Editing an antibody Fv against a HicA family toxin

The target is a bacterial HicA family toxin from a type II toxin-antitoxin system: MTRLPSPTGEEIIKALSKIGFQPVSQRGSHVKLRHVDGRTTIVPIHKGESIGKGLTAKILRDVDISKEEFLLLLSQ

The starting Fv, numbered sequentially along each chain, is: VH: QVQLVQSGAEVAKPGTSVKLSCKASGYTFTDYSIQWVKQRPGQGLEWIGTIDPKSGKAGYAQKFQGKATLTADKSSKTVYMHLSSLASEDSAVYYCARGINPGYIPILYWGQGTSVTVSS VL: DIVMTQSHLSMSTSLGDPVSITCKASQDIFKFLAWYQQKPGQSPRRLIYSADTRDIGVPDRFTGSGAGTDFTFTISSVQAEDLAVYYCQQYFFFPNTFGGGTKLEIK

Predicted complex (target, then binder):
């Protein structure tokens, strides 16, 4: 059984950068990530704060990867 | 072992164009983006852009938008950079490069560089 | 675009002495910073990534530190083969800008 983790925004950005997502703009705490193929998502960054499970799931849907793929990216 | 082998030196007249190549080997070509970096003689490094060989899509630093165009040929495992409207400031060594993971940063593997000289 | 500033274009040092090279980002880039070494006539070589993580095969005398906007690259005891230009690069925001470089010269 795979549990969805509660990473920080910085950890999400680092994980998604490994598959080509990169910040392109920031408004306040909200960072817009973009892949050259056109996929985008928004990740909030607050120092030391974890991203809730609902928002994490939305981010994974935006970038079109599985929970299992995401867990691998985090552990690398 | 990962290798990026670049095409030979180019000499070109102002206003013309040149197409540089970067042949990849030692890994699955479509799994990793290729980045390009410019270095004018005696100057620092400038990041140009990146291409995702799987989708064929590219992204560019604003300075190089319209100057550089990146394409990829999956069958030959080769990335190309087209430089248009050549001027003296385009005289430089150009590197192709690859990161350690499927994303394009940070760079770990560099090609040997291709010298472009624009002279009248 | 994020501007990366290396305040010294060149630095002179003696063999065996420590040296530190600084790099400042125009915006918070957290720890998304790499350091490269480029020896005369060669392609750059990455030494440090994530601000403080050495690549495999990089000697212990090379270290990196910092986060946010202020970063430092240190060679604890300079060797003759360390003659090179050192570049920082941020890779948090697209495009991935380089610092202007710092040339290390041996007295």
């Amino acid at each position: 059984m795979t549990r969805l983790p509660s990473p920080t925004g910085e950890e999400i950005i680092k994980a998604l950068s490994k598959i080509g997502f990169q910040p392109v703009s920031q408004r306040g705490s909200h960072v817009k990530l973009r892949h050259v193929d056109g996929r985008t998502t928004i990740v909030p960054i607050h120092k030391g704060e974890s991203i809730g499970k609902g928002l994490t799931a939305k981010i994974l849907r935006d970038v079109d990867i599985s929970k299992e793929e995401f867990l691998l990216l985090l552990s690398q | 072992q990962v290798q990026l082998v670049q095409s030979g030196a180019e000499v070109a007249k102002p206003g013309t164009s040149v197409k540089l190549s970067c042949k990849a080997s030692g890994y699955t070509f479509t799994d990793y983006s290729i980045q390009w970096v410019k270095q004018r003689p005696g100057q620092g490094l400038e990041w140009i852009g990146t291409i995702d060989p799987k989708s064929g899509k590219a992204g560019y630093a604003q300075k190089f938008q319209g100057k550089a165009t990146l394409t990829a040929d999956k069958s030959s495992k080769t990335v190309y950079m087209h430089l248009s409207s050549l001027a003296s400031e385009d005289s430089a060594v150009y590197y192709c490069a690859r990161g350690i993971n499927p994303g394009y940063i940070p760079i770990l593997y560099w090609g040997q560089g291709t010298s472009v000289t624009v002279s009248s | 675009d994020i501007v990366m500033t290396q305040s010294h274009l060149s630095m002179s040092t003696s063999l065996g002495d420590p040296v530190s090279i600084t790099c400042k980002a125009s915006q918070d880039i957290f720890k998304f910073l790499a350091w490269y070494q480029q020896k005369p006539g060669q392609s750059p070589r990455r030494l440090i990534y994530s601000a403080d993580t050495r690549d495999i095969g990089v000697p212990d005398r090379f270290t990196g530190s910092g986060a946010g906007t202020d970063f430092t690259f240190t060679i604890s005891s300079v060797q003759a083969e360390d003659l090179a230009v050192y570049y920082c690069q941020q890779y948090f925001f697209f495009p991935n800008t380089f610092g202007g470089g710092t040339k290390l010269e041996i007295k």

All structures and binding effects described here are computed, and none is measured.

Predicted binding after light S50L/F92L/F93E is much weaker, and no reliable pose emerges. In the parent, light F92 and F93 of CDR-L3 lie against the target's I13, P23, S25 and Q26, while light S50 only grazes target K14. Losing both rings and adding a charge plausibly undermines this patch.

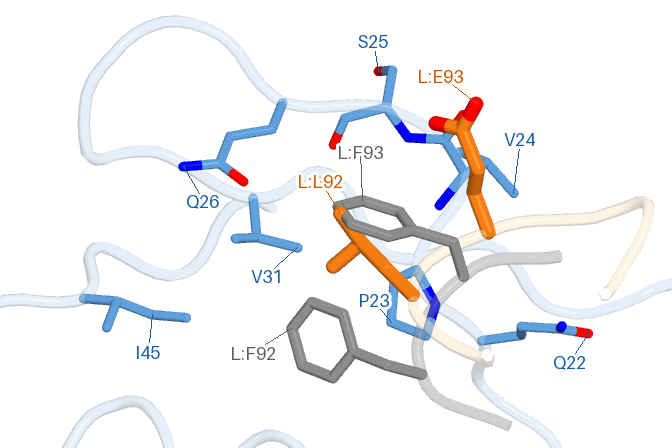
Light F92L/F93E near target P23, S25 and Q26, with old side chains gray, new ones orange and target residues blue. In every panel, a dashed line is a polar contact in that particular model; some don't hold up in repeat predictions, and the text doesn't count them.

Per the model, heavy S33L/D52Y/Y104L probably boosts affinity. Heavy D52 in CDR-H2 sits close to the like-charged target D37. Tyrosine removes that charge and packs across target H35, V36 and D37, a likely source of gain. Heavy L33 adds faint contact with target G20 and V36, while heavy L104 gives up the tyrosine's hydrogen bond to target Q22. This variant becomes the parent.

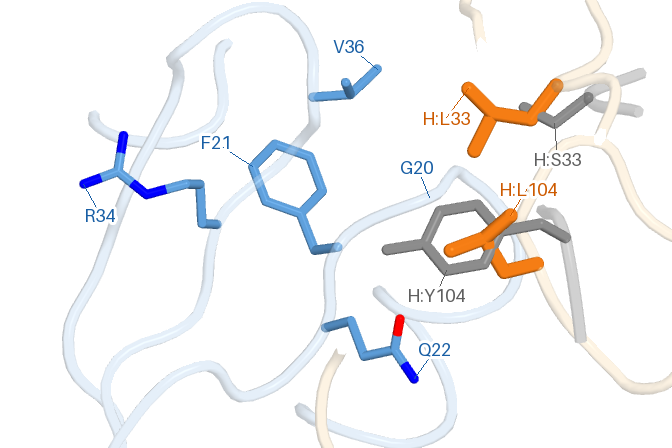
Heavy Y104L/S33L beside target G20, Q22 and V36.

The heavy Y52G/N101D plus light F92Y/F93T variant is predicted to be a far weaker binder than the parent, with no dependable pose. It strips away the heavy Y52 ring and changes residues resting on target K18, I13 and P23. Any of the four edits could be responsible.

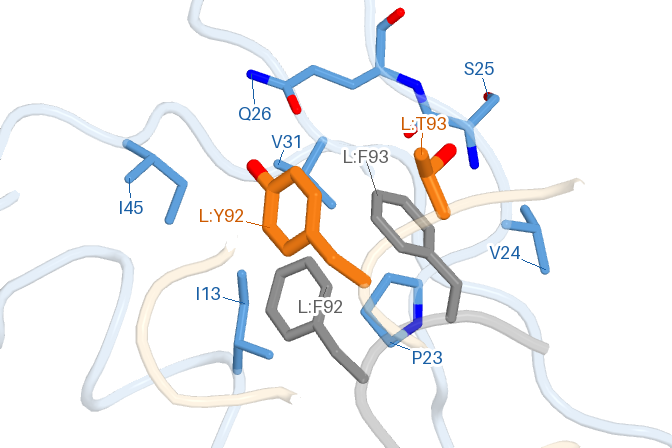
Light F92Y/F93T near target I13 and P23.

Heavy N101Q with light N96L seemingly has much lower predicted affinity, and its placement is uncertain. Heavy N101 rests on target K18, and light N96 hydrogen-bonds to target Q22. Leucine's side chain cannot make that bond, and the longer glutamine may fit poorly.

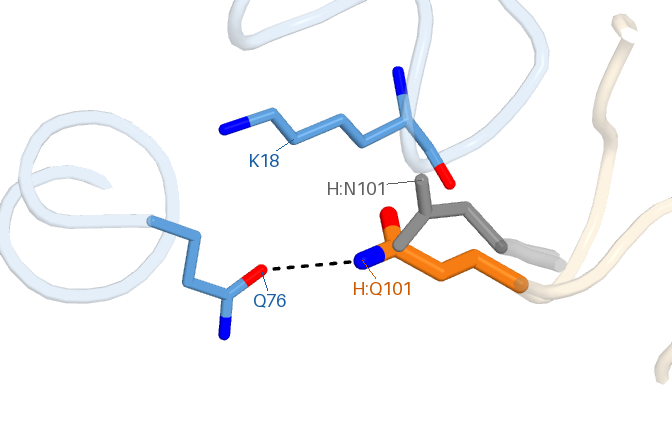
Heavy N101Q near target K18.

Modelled binding after heavy Y32F/I105Y/P106A with light F30Y is stronger. In CDR-H3, heavy residue 105 shifts from target S17 and K18 to Q22, where a ring can lie against the flat amide. Light Y30 in CDR-L1 keeps its contacts with target E10 and I45. Heavy 32 and 106 make no lasting target contact, so any contribution from them is probably indirect. All four edits carry forward.

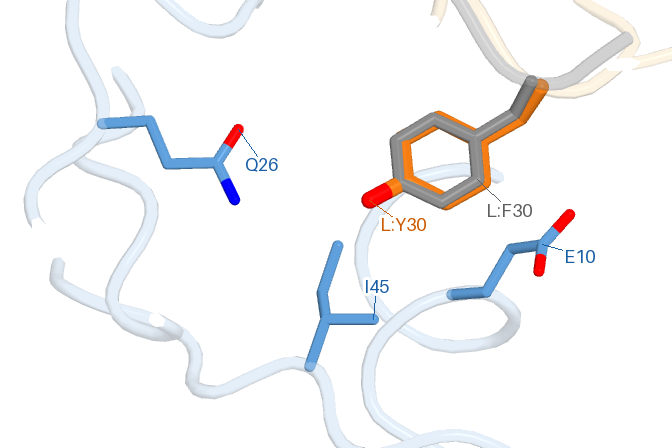
Light F30Y beside target E10 and I45.

According to the model, heavy L33R with light Y91W/F92V probably lowers affinity sharply, leaving no credible pose. The parent's light Y91 and F92 both hydrogen-bond to target Q22 through their backbones. Valine may cover target I13 and P23 poorly, and arginine brings a long, charged side chain near target V36.

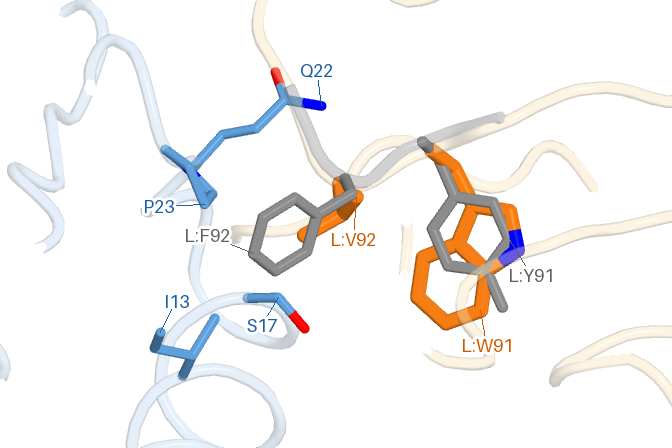
Light F92V/Y91W, overlaid on the parent's pose, near target I13, Q22 and P23.

Built from the parent, heavy P102G/G103M/Y105L is the weaker binder in the prediction. Heavy G103 makes a backbone-to-backbone hydrogen bond with target K18, whereas methionine only brushes that residue. Heavy L105 still reaches target Q22 and adds S17. Moving the glycine and removing the proline may change the loop shape that the bond needs.

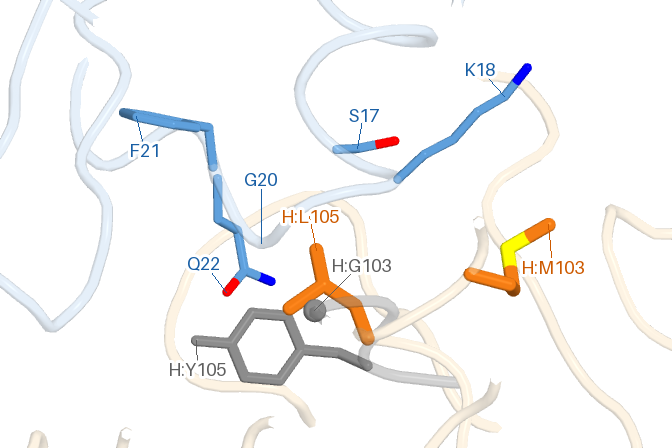
Heavy G103M/Y105L beside target S17, K18 and Q22.

For heavy T50M/G59F with light F94L, computed affinity appears far below the parent's, and no pose is trustworthy. Heavy T50 and G59 are small residues at the edge of target V36, so larger ones may crowd the site. Light F94 also loses the ring that lies on target Q22.

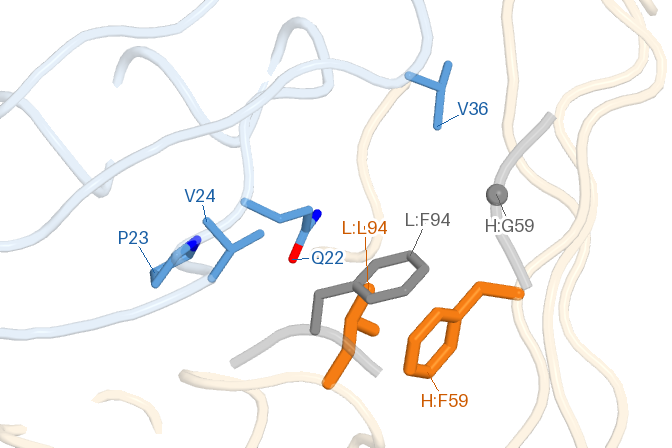
Light F94L and heavy G59F near target Q22, P23 and V36.

Binding after heavy Y52F/P102V with light Y91H is predicted to be much weaker. Heavy F52 keeps target H35 and V36 but loses D37. Two backbone hydrogen bonds also disappear, from light 91 to target Q22 and from the unedited heavy G103 to target K18. New contacts from heavy L104 and Y105 apparently do not compensate. A bond made by the backbone can still depend on nearby side chains.

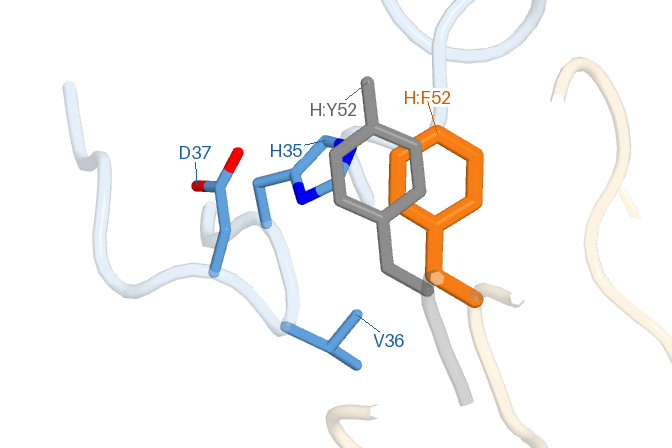
Heavy Y52F beside target H35, V36 and D37.

The model suggests that heavy Y52S with light S50I/Y91R greatly lowers affinity, and it finds no convincing pose. Serine is too short to cover target H35 through D37 as tyrosine does. Arginine replaces a ring at the residue bonding to target Q22, and isoleucine adds bulk near target K14.

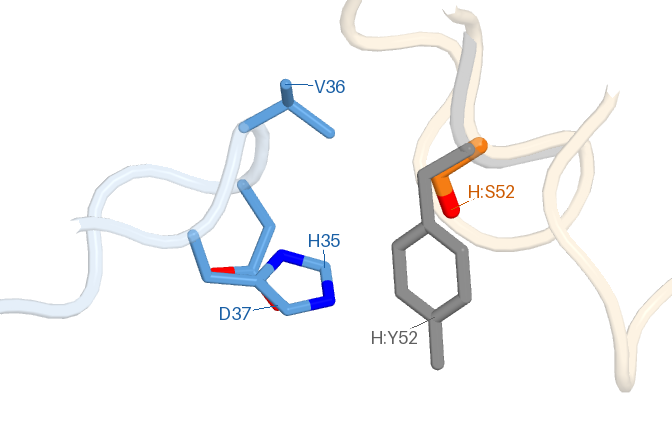
Heavy Y52S, overlaid on the parent's pose, near target H35, V36 and D37.

The heavy Y52L/G103R plus light F92R variant is expected to bind far more weakly than the parent, and its pose is unresolved. Three separate contact sites change at once. Arginine seems ill suited both to the nonpolar target I13 and P23 and to a position beside the positive target K18.

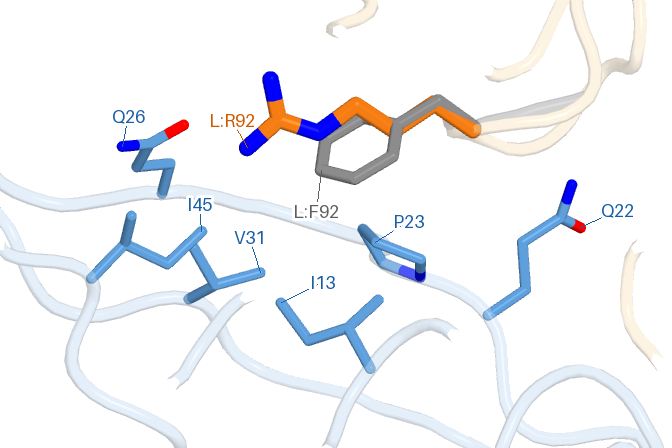
Light F92R, overlaid on the parent's pose, near target I13, Q22 and P23.

Light Y30I/Y91W/F92W/N96E seemingly has lower predicted affinity than the parent. Light W91 keeps its backbone bond to target Q22, and light W92 covers target I13, P23 and I45, so larger rings can fit. However, light 92 and 96 both lose their hydrogen bonds to target Q22, and light I30 no longer reaches target I45. Those losses may outweigh the added packing.

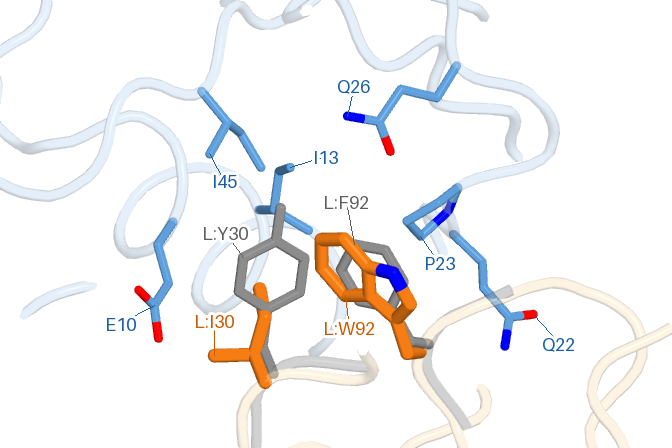
Light F92W/Y30I beside target E10, I13, P23 and I45.

Computed binding after heavy N101S/L108A with light F94D is stronger. Heavy S101 still rests on target K18, light D94 keeps its contact with target Q22 and its backbone bond to P23, and heavy 108 remains out of contact. The gains appear at unedited residues: heavy T50 packs against target V36, heavy L104 against target S17, and heavy K57 bonds to the backbone of target D37. The Fv may be settling slightly differently. This variant is the new parent.

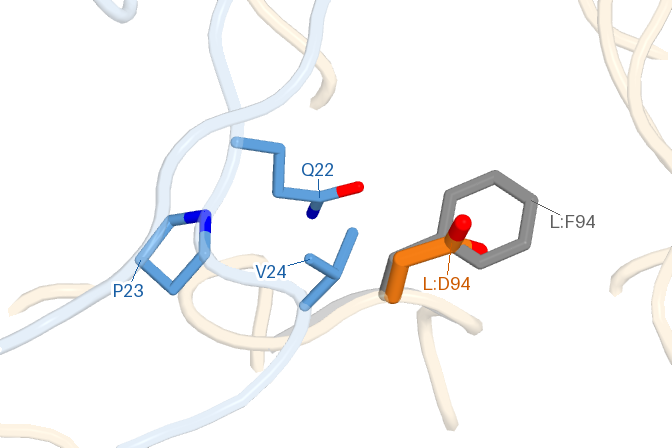
Light F94D beside target Q22, P23 and V24.

Per the model, heavy K57N/L104D with light Y30K/D94L probably lowers affinity. Heavy 57 and 104 lose their hydrogen bonds to the backbone at target D37 and S17, light K30 lets go of target I45, and light N96 loses its bond to target Q22. Light L94 preserves the aspartate's contacts, so the cost more likely lies with the other edits.

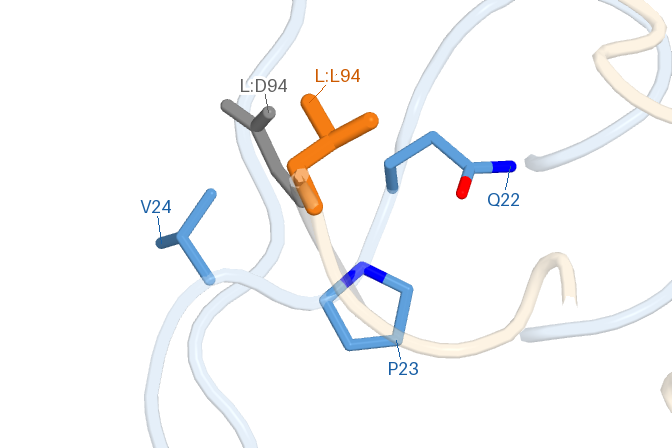
Light D94L beside target Q22, P23 and V24.

Made from the same parent, heavy G59R/G103D with light F92K is a much weaker binder by prediction. The Fv adopts a different pose, in which heavy D103 forms salt bridges with target K32 and R34, and light K92 bonds to target Q26. These attractive-looking pairs replace the backbone bond to target K18 and the packing on I13 and P23, apparently a poor exchange.

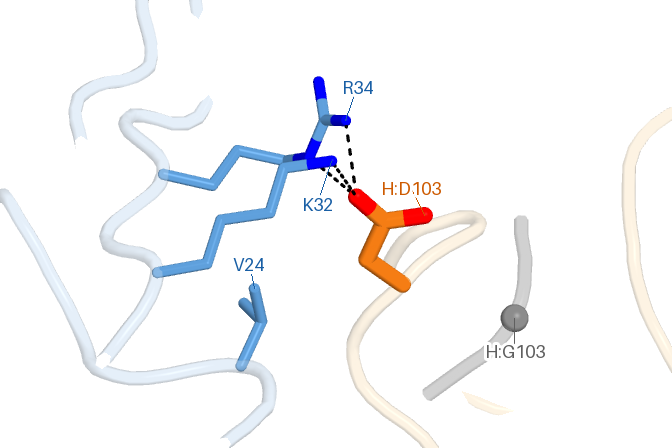
Heavy G103D near target V24, K32 and R34, with the parent overlaid on the variant's pose.

For heavy P102R with light D94F, modelled affinity appears much lower than the parent's. Heavy R102 gains a backbone bond to target K18 and a salt bridge with target E69. Meanwhile, light 94 loses its packing on target Q22, and the recently gained contacts of heavy T50, K57 and L104 vanish. The arginine may shift the Fv away from its better fit.

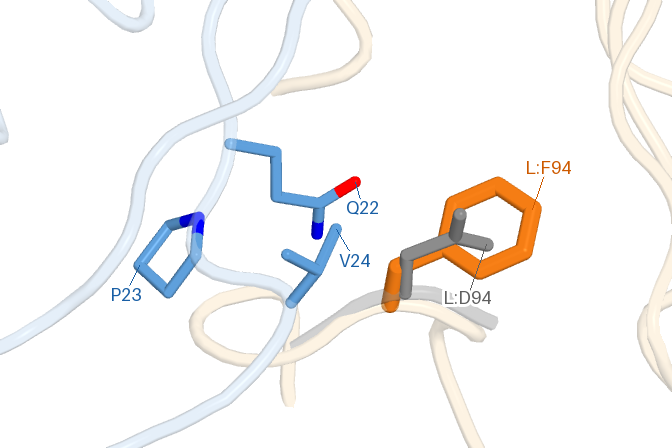
Light D94F near target Q22, P23 and V24.

Predicted binding after heavy I100S with light D94F is stronger. Here light F94 keeps both the packing on target Q22 and the backbone bond to P23. Heavy 100 has no lasting target contact before or after, and heavy K57 loses a hydrogen bond, so the contacts do not explain the gain. Because the previous variant shares D94F, the comparison points to heavy P102R as harmful, heavy I100S as helpful, or both. Both of this variant's edits carry forward.

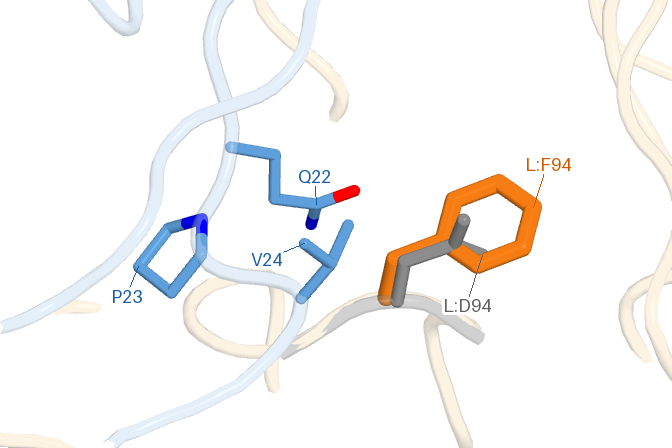
Light D94F near target Q22, P23 and V24.

In the model, heavy Y52W/S55R with light F93L probably leaves affinity about the same. Heavy W52 keeps target H35 and D37 but gives up V36, which heavy K57 picks up. Heavy R55 makes no lasting contact, and light L93 holds target P23 while adding V24. The exchanges seem to balance, and the parent stays.

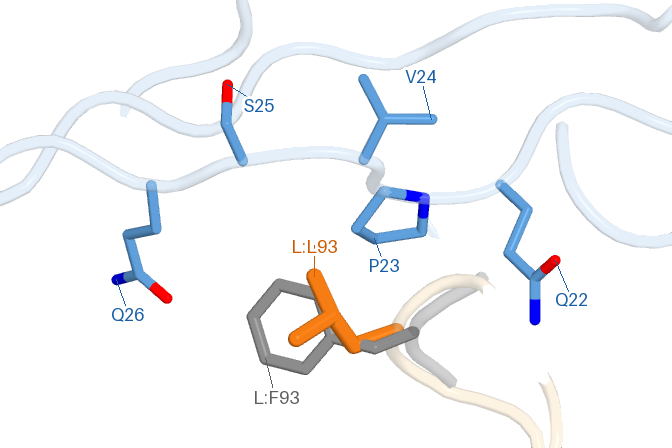
Light F93L beside target P23 and V24.

The best design therefore carries heavy Y32F/S33L/D52Y/I100S/N101S/Y104L/I105Y/P106A/L108A and light F30Y. It has a confidently modelled interface and is predicted to bind far better than the start: VH: QVQLVQSGAEVAKPGTSVKLSCKASGYTFTDFLIQWVKQRPGQGLEWIGTIYPKSGKAGYAQKFQGKATLTADKSSKTVYMHLSSLASEDSAVYYCARGSSPGLYAIAYWGQGTSVTVSS VL: DIVMTQSHLSMSTSLGDPVSITCKASQDIYKFLAWYQQKPGQSPRRLIYSADTRDIGVPDRFTGSGAGTDFTFTISSVQAEDLAVYYCQQYFFFPNTFGGGTKLEIK

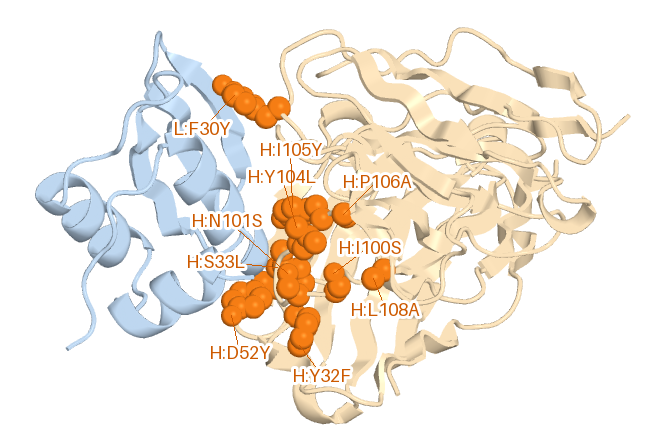
The final complex, with the target pale blue, the Fv pale orange and side chains that differ from the start as orange spheres.

The predictions favor a binder centered on target Q22 and P23. Target Q22 takes hydrogen bonds from the backbones of light Y91 and F92 and from light N96, while heavy Y105 packs against it. Light 94 bonds backbone to backbone with target P23, and both phenylalanine and aspartate serve there. Rings at light 30, 32 and 92 cover target E10, I13, K14, P23 and I45, and light 93 appears to accept leucine as well as phenylalanine.

On the heavy chain, the predictions favor tyrosine, or possibly tryptophan, at 52 over target H35 through D37. They also favor a small polar residue at 101, proline at 102 and glycine at 103, with 101 and 103 bonding to the backbone of target K18. Since edits always come in groups, each preference is an inference. The changes to avoid are bulk at heavy 50 and 59, small or charged replacements for light F92, loss of the hydrogen bonds to target Q22, and new salt bridges that come at the expense of the existing fit.